Interviewer: An arginine sits on a helix of our target, the gammaproteobacterial UPF0125 protein GL2_20610, beside a leucine-bearing strand. The binder is a nanobody, and both chains are numbered sequentially.

Target: MTEDKMISVEVVYALPHEQRLMRLLVKQGTTAREALIRSGIPEEYPEVDPDSAKMGIFAQPFGSKGLPPAENYQLQPGDRVEVYRPLIADPKEARKQRAEKAKRLAEKKKDAEGP

Starting binder: QVQLVESGGGLVQAGDSLRLSCAASGRYFGRNDYGWFRQALGKEREFVAVILGDDGSAYYTDSVKGRFTISRDNAKNTVYLQMNSLKPEDTAVYYCARIGTEDPESYEDLSFVNYWGQGTQVTVSS

Backbone model:
């Protein structure tokens, strides 16, 4: 459709002490995966893979219990797409990612509180 | 990391032309929408122009239509604002922005700006 209706949606990535929320106004027919890419969240948070990150809506994962996969879920007005933190089974990688996350939070807290 | 770096500002005379550049350092440049905003001293930041990534459509605030042209070069990850027939009223800090709205009615809503550049000063003397 060339005369596209716009819909308001949100993409949220929940961290232990904060949420990163991005508001988007996108064309009807935009998918949940597409909204993740446009949000900039994968660029800010390297652990979020734009092509494979697990996501959901209303606390229900896409691709389960009657929901299509994120790549096929067409957003509805007012939807809030939830990006899940990646599951890590490798102890070395888990320790590395915890260290990187702590660094990011310290930098963000320092910016918010000043020097 | 999403980074937007403006350049090309300066002091010019009324009637002159100036071209601003915005180098984008994030991924997915060609899939994203970008705009230029400006903030004159003592005023709120306002929409100037937007260029959409998917079809290259461009939109402008009324006061710059016919004088300003927004464009992009996907090979260089760069957005441009060509400003012709400059007026003293165009004096402002100009900001490159990555935006989260495709609706022209919402370009003035700054809550849809996802990332801002540092700004570049344009001063137009009479």
């Amino acid at each position: 459709m060339t005369e596209d209706k716009m819909i308001s949606v949100e993409v949220v990535y929940a961290l232990p002490h904060e949420q990163r929320l991005m508001r988007l106004l996108v064309k009807q027919g935009t998918t949940a995966r597409e909204a993740l890419i446009r949000s900039g969240i994968p660029e800010e948070y390297p652990e979020v893979d734009p092509d494979s990150a697990k996501m959901g809506i209303f606390a229900q994962p896409f691709g389960s219990k009657g929901l299509p996969p994120a790549e096929n879920y067409q957003l509805q007005p007012g939807d809030r797409v939830e990006v899940y933190r990646p599951l890590i089974a490798d102890p070395k990688e888990a320790r590395k990612q915890r260290a990187e996350k702590a660094k990011r939070l310290a930098e963000k807290k320092k910016d918010a509180e000043g020097p | 990391q999403v980074q937007l770096v403006e350049s090309g500002g300066g002091l010019v005379q009324a009637g002159d032309s100036l071209r601003l550049s915005c180098a984008a350092s994030g991924r997915y440049f060609g899939r994203n929408d970008y705009g230029w905003f400006r903030q004159a001293l003592g005023k709120e930041r306002e929409f100037v122009a937007v260029i959409l990534g998917d079809d290259g459509s461009a939109y402008y605030t009324d006061s710059v239509k016919g004088r300003f042209t927004i464009s992009r070069d996907n090979a260089k990850n760069t957005v441009y604002l060509q400003m012709n027939s400059l007026k003293p009223e165009d004096t402002a800090v100009y900001y490159c922005a990555r935006i989260g709205t495709e609706d022209p009615e919402s370009y003035e809503d700054l809550s849809f700006v996802n990332y801002w550049g540092q700004g570049t000063q344009v001063t137009v003397s009479s």

Designer: All structures and binding effects here are computed, not measured. Contact partners belong to the target unless called the binder's.

Interviewer: Start with R to Y at position 31, in CDR1, where arginine rests against I37. True or false: the variant would outperform the starting design.

Designer: True, by a wide predicted margin, so it becomes the reference we build on. Tyrosine keeps I37, adds packing against E34 and hydrogen-bonds to R33. An uncharged side chain probably suits this arginine-flanked patch better.

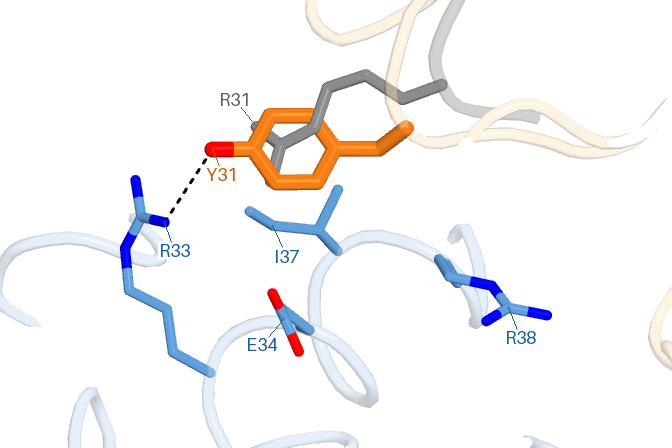
R to Y at position 31, old side chain gray and new orange, with target R33, E34, I37 and R38 blue. Here and below, any dashes link polar atoms that lie close in one sampled model; the description keeps to bonds found in a majority of the models.

Interviewer: Does D to G at position 55, in CDR2, impair binding? The aspartate pairs with K27.

Designer: No, predicted binding is left intact, and the reference stays. Glycine makes no lasting contact, so that salt bridge looks dispensable.

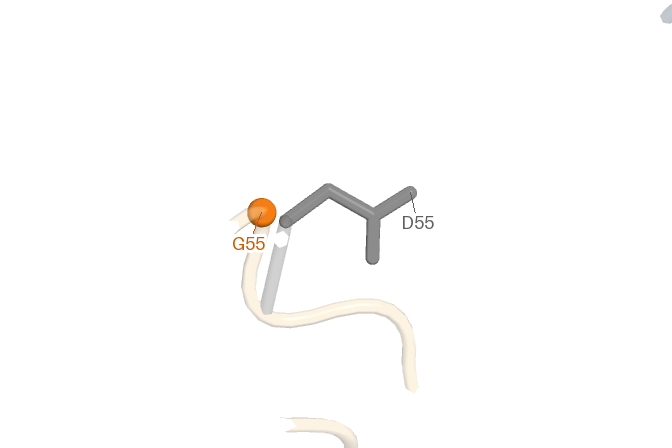
D to G at position 55, the old binder overlaid on the new pose.

Interviewer: Judge N to Q at position 32, in CDR1, where asparagine grazes I37, R38 and E43. Does binding drop?

Designer: Yes, it is predicted to drop. Glutamine hydrogen-bonds to I37's backbone, but binder R98 loses its bond there and binder Y31 leaves E34, apparently a poor trade.

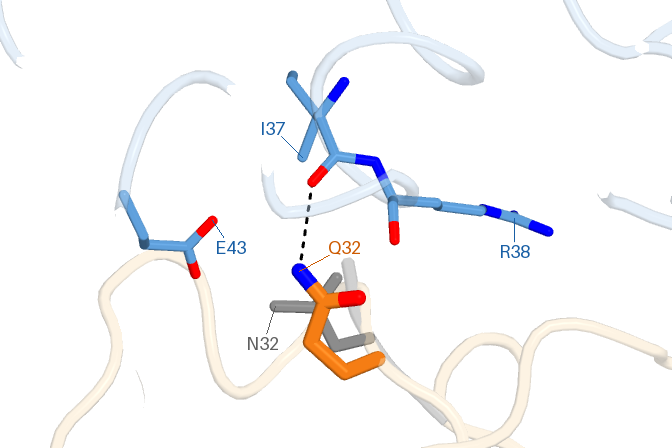
N to Q at position 32, with target I37, R38 and E43.

Interviewer: Does F to I at position 112, in CDR3, reduce the hold? The ring lies against R23 and L25.

Designer: Yes, the predicted hold is greatly reduced. No reliable pose emerges; perhaps isoleucine cannot cover the strand as the broad ring does.

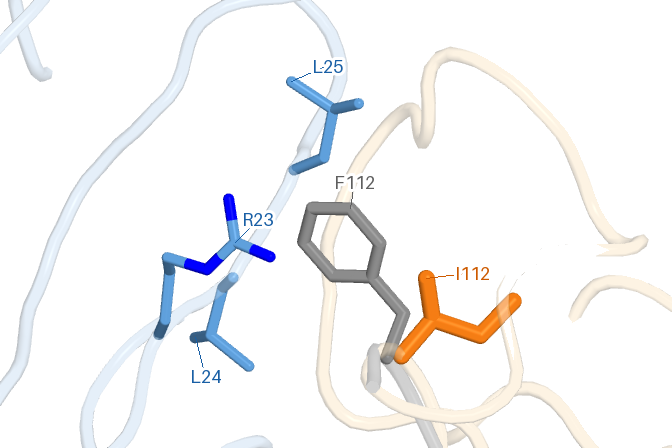
F to I at position 112, overlaid on the earlier pose, with target R23, L24 and L25.

Interviewer: In CDR3, glycine pairs backbone to backbone with L25. True or false: G to L at position 100 would outperform the reference.

Designer: True, predicted binding improves, and the reference now carries Y31 and L100. Leucine keeps the pairing and nestles against L24 and S39, probably filling vacant space. Contacts also shift elsewhere: binder N114 gains a hydrogen bond to S39's backbone, while binder S111 and Y115 lose theirs to R23 and E44.

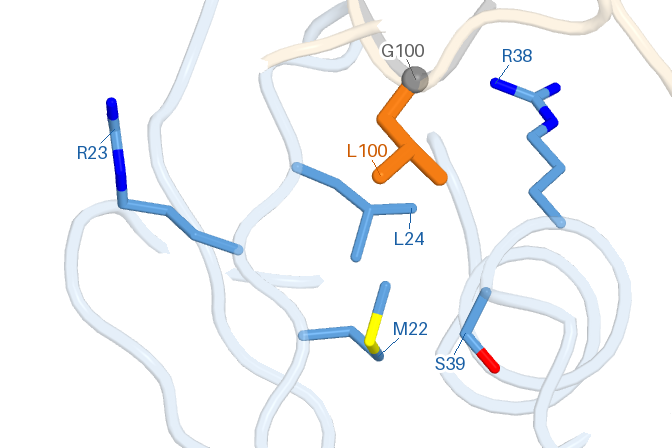
G to L at position 100, the old binder overlaid on the new pose, with target M22, R23, L24, R38 and S39.

Interviewer: Next door, threonine leans on L25. Does T to W at position 101 impair binding?

Designer: Yes, predicted binding is severely impaired. There is no dependable pose, but tryptophan may be too bulky beside the paired backbones.

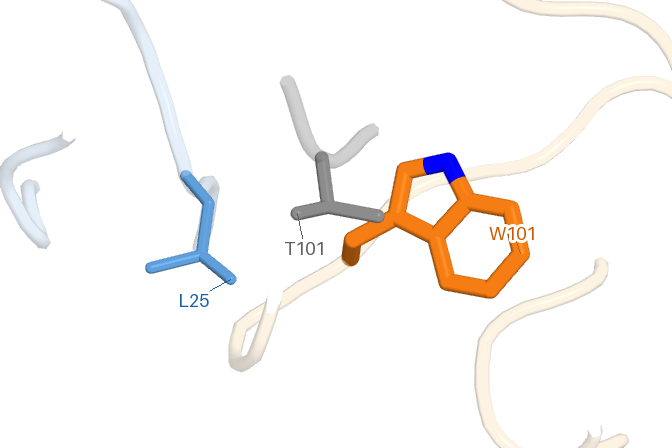
T to W at position 101, with target L25.

Interviewer: Judge N to R at position 32, where asparagine now skims I37 and R38. Does binding drop?

Designer: No, it holds steady in the prediction, so the reference stands. Arginine bonds to I37's backbone and salt-bridges E43, but binder R98 and N114 lose bonds to the target backbone, plausibly cancelling the gain.

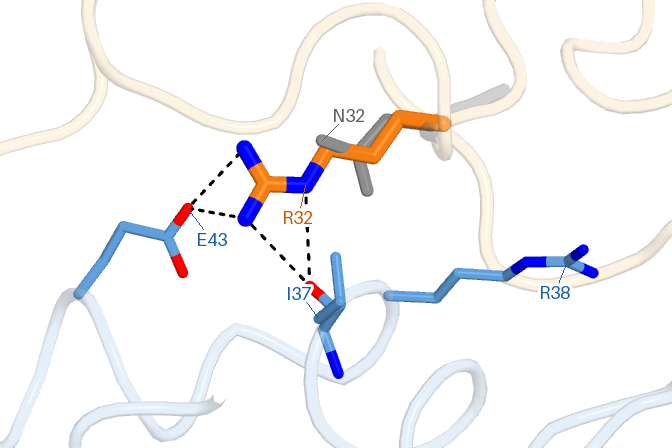
N to R at position 32, with target I37, R38 and E43.

Interviewer: Does E to W at position 102 reduce the hold? This CDR3 glutamate lies against M6, V26 and K27, bonds to the backbones of L25 and K27, and salt-bridges R38.

Designer: Yes, the expected hold is far weaker. No convincing pose appears; the large ring may not fit between strand and helix.

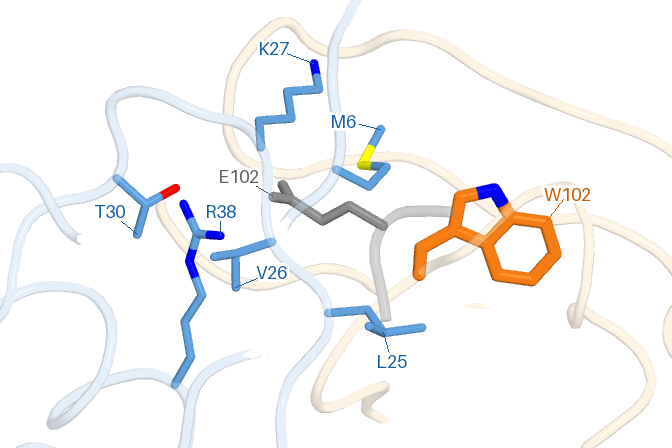
E to W at position 102, overlaid on the earlier pose, with target M6, L25, V26, K27, T30 and R38.

Interviewer: True or false: T to Y at position 101, replacing the threonine against L25, would beat the reference.

Designer: False, it is predicted to fall far short, with no trustworthy pose. Both aromatics failing suggests limited room, or a need for threonine's strand-favoring shape.

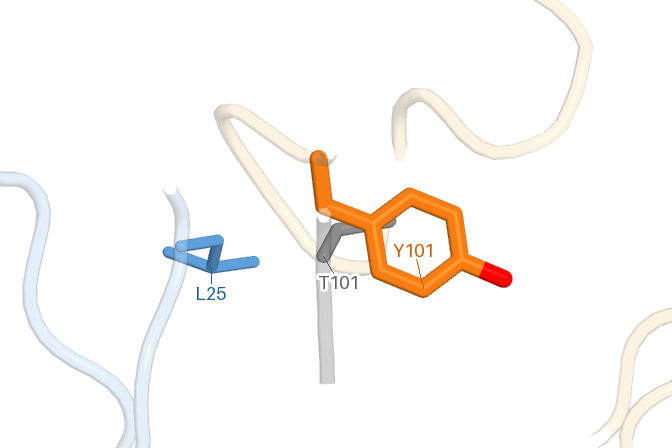
T to Y at position 101, with target L25.

Interviewer: Does E to M at position 102 impair binding? That glutamate links the strand to R38.

Designer: No, modelled binding is intact, and the reference is unchanged. Methionine retains the packing and L25 pairing, and lies against R38. It lacks the salt bridge and K27 hydrogen bond, so a slender, flexible shape seems to matter more than charge.

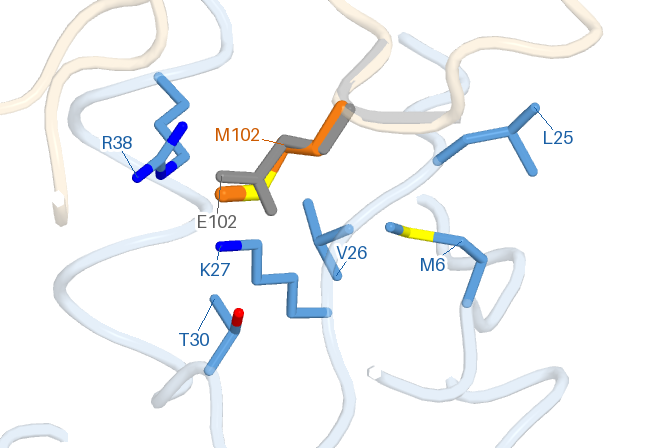
E to M at position 102, with target M6, L25, V26, K27, T30 and R38.

Interviewer: Does D to N at position 54, in CDR2, loosen the hold? Aspartate touches and salt-bridges K27.

Designer: No, the computed hold is unaffected, and we keep the reference. Asparagine only brushes K27 and R38; binder D55 may suffice as the lysine's partner.

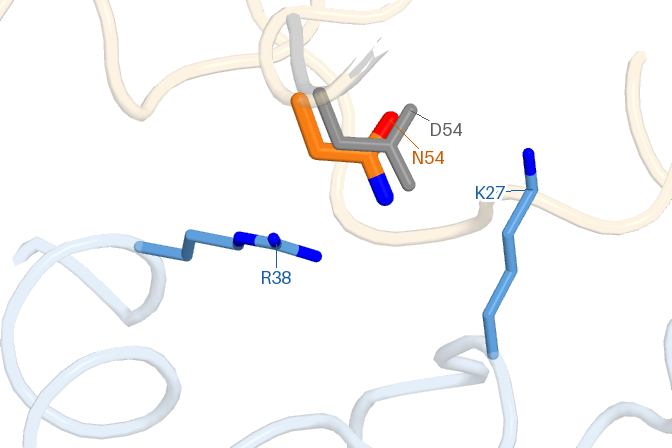
D to N at position 54, with target K27 and R38.

Interviewer: Judge E to V at position 102, again replacing the glutamate that spans M6, the strand and R38. Does binding drop?

Designer: Yes, predicted binding drops steeply, leaving no credible pose. Since methionine is tolerated, lost charge alone is an unlikely cause. Valine is probably too short or too branched.

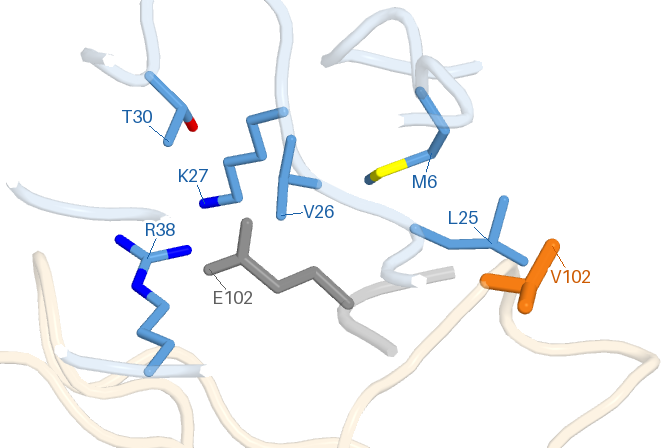
E to V at position 102, overlaid on the earlier pose, with target M6, L25, V26, K27, T30 and R38.

Interviewer: True or false: N to F at position 32, where asparagine hardly reaches I37 and R38, would outperform the reference.

Designer: False, they are predicted to tie, so asparagine stays. Phenylalanine presses against both, but binder Y31 and R98 lose hydrogen bonds there. Each replacement seems to trade away existing contacts, though why only glutamine suffers is unclear.

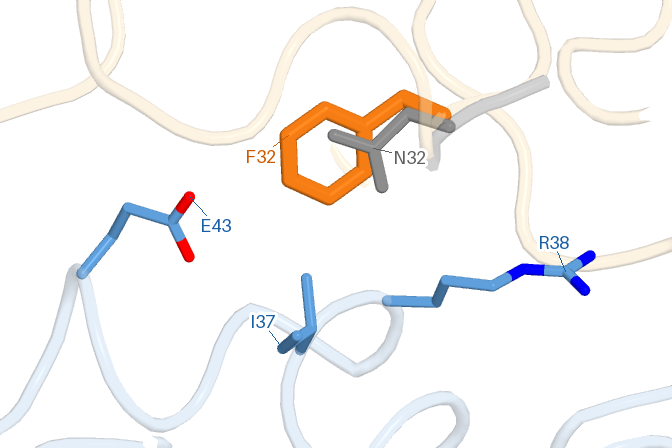
N to F at position 32, with target I37, R38 and E43.

Interviewer: Does Y to V at position 31 impair binding? Tyrosine covers E34 and I37, hydrogen-bonds to R33 and has a backbone bond to R38.

Designer: No, predicted binding is preserved, though the reference keeps tyrosine. Valine retains everything except the R33 bond, suggesting the earlier gain comes from packing or removing arginine's charge.

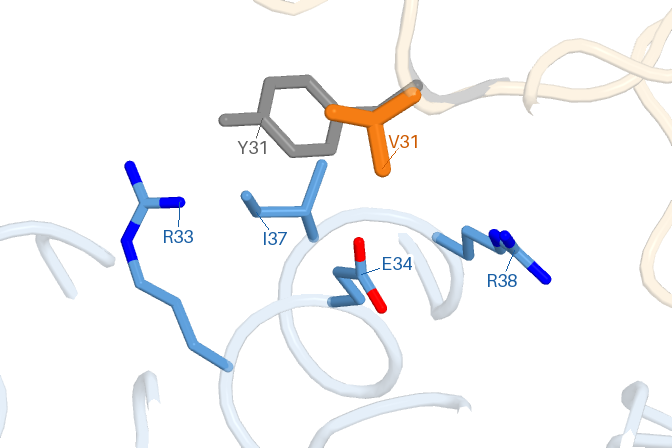
Y to V at position 31, with target R33, E34, I37 and R38.

Interviewer: Judge S to A at position 106, a CDR3 serine just grazing L25. Does binding drop?

Designer: No, computed binding holds steady, and the reference remains. Alanine is equally peripheral, so the hydroxyl probably contributes little.

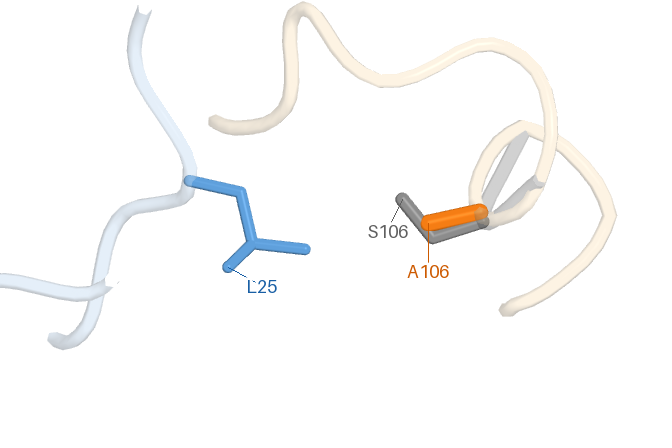
S to A at position 106, with target L25.

Interviewer: Does L to D at position 52, in CDR2, reduce the hold? Leucine scarcely meets K27.

Designer: Yes, the predicted hold is reduced. Aspartate salt-bridges K27, while binder D54 stops packing there and gains a bridge to R38. Crowding another acid near binder D54 and D55 may cost more than those bridges return.

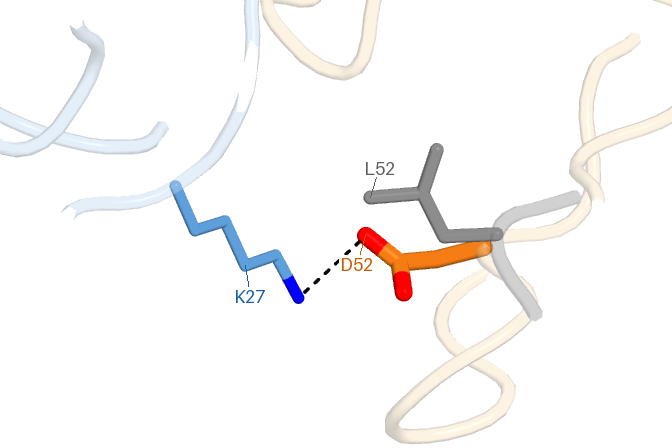
L to D at position 52, with target K27.

Interviewer: True or false: D to W at position 33, a CDR1 aspartate lightly touching R38, would outperform the reference.

Designer: False, it is predicted to underperform. Tryptophan settles against V26 and R38, but binder D54 loses K27 and binder Y31 loses E34. Its bulk probably displaces those neighbors.

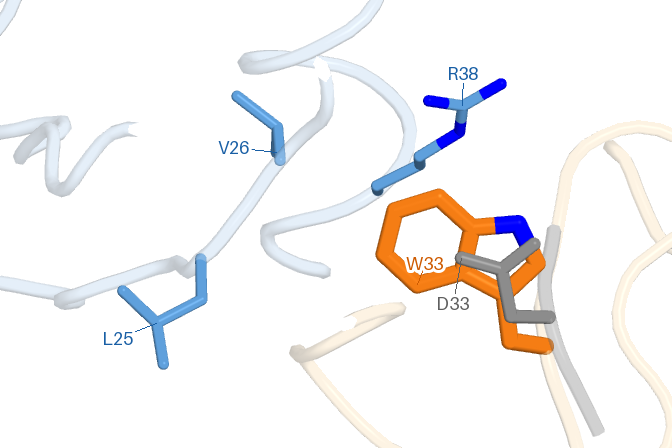
D to W at position 33, with target L25, V26 and R38.

Interviewer: Which design is best overall?

Designer: The one combining R to Y at position 31 with G to L at position 100. It has a confidently modelled interface and is predicted to bind far better than the start.

Final binder: QVQLVESGGGLVQAGDSLRLSCAASGRYFGYNDYGWFRQALGKEREFVAVILGDDGSAYYTDSVKGRFTISRDNAKNTVYLQMNSLKPEDTAVYYCARILTEDPESYEDLSFVNYWGQGTQVTVSS

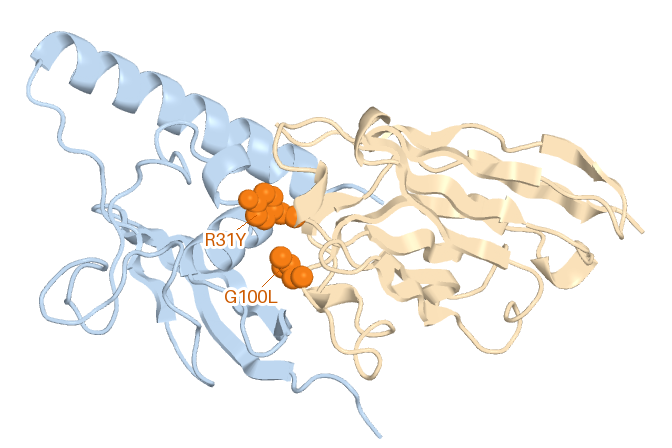
The final complex, target pale blue and binder pale orange, with changed side chains as orange spheres.

Interviewer: What does this target want from a binder?

Designer: The predictions favor a CDR3 whose backbone pairs with target L25, with leucine at 100, compact threonine at 101, a long, unbranched glutamate or methionine at 102, and phenylalanine at 112. Against the helix, they favor uncharged tyrosine or valine at binder position 31, with binder R98 reaching the target's backbone and E43. Either acid at binder position 54 or 55 can go individually.

They disfavor large aromatics at 101, tryptophan at 33 or 102, valine at 102, isoleucine at 112, glutamine at 32 and aspartate at 52. Weigh each new contact against those its neighbors give up.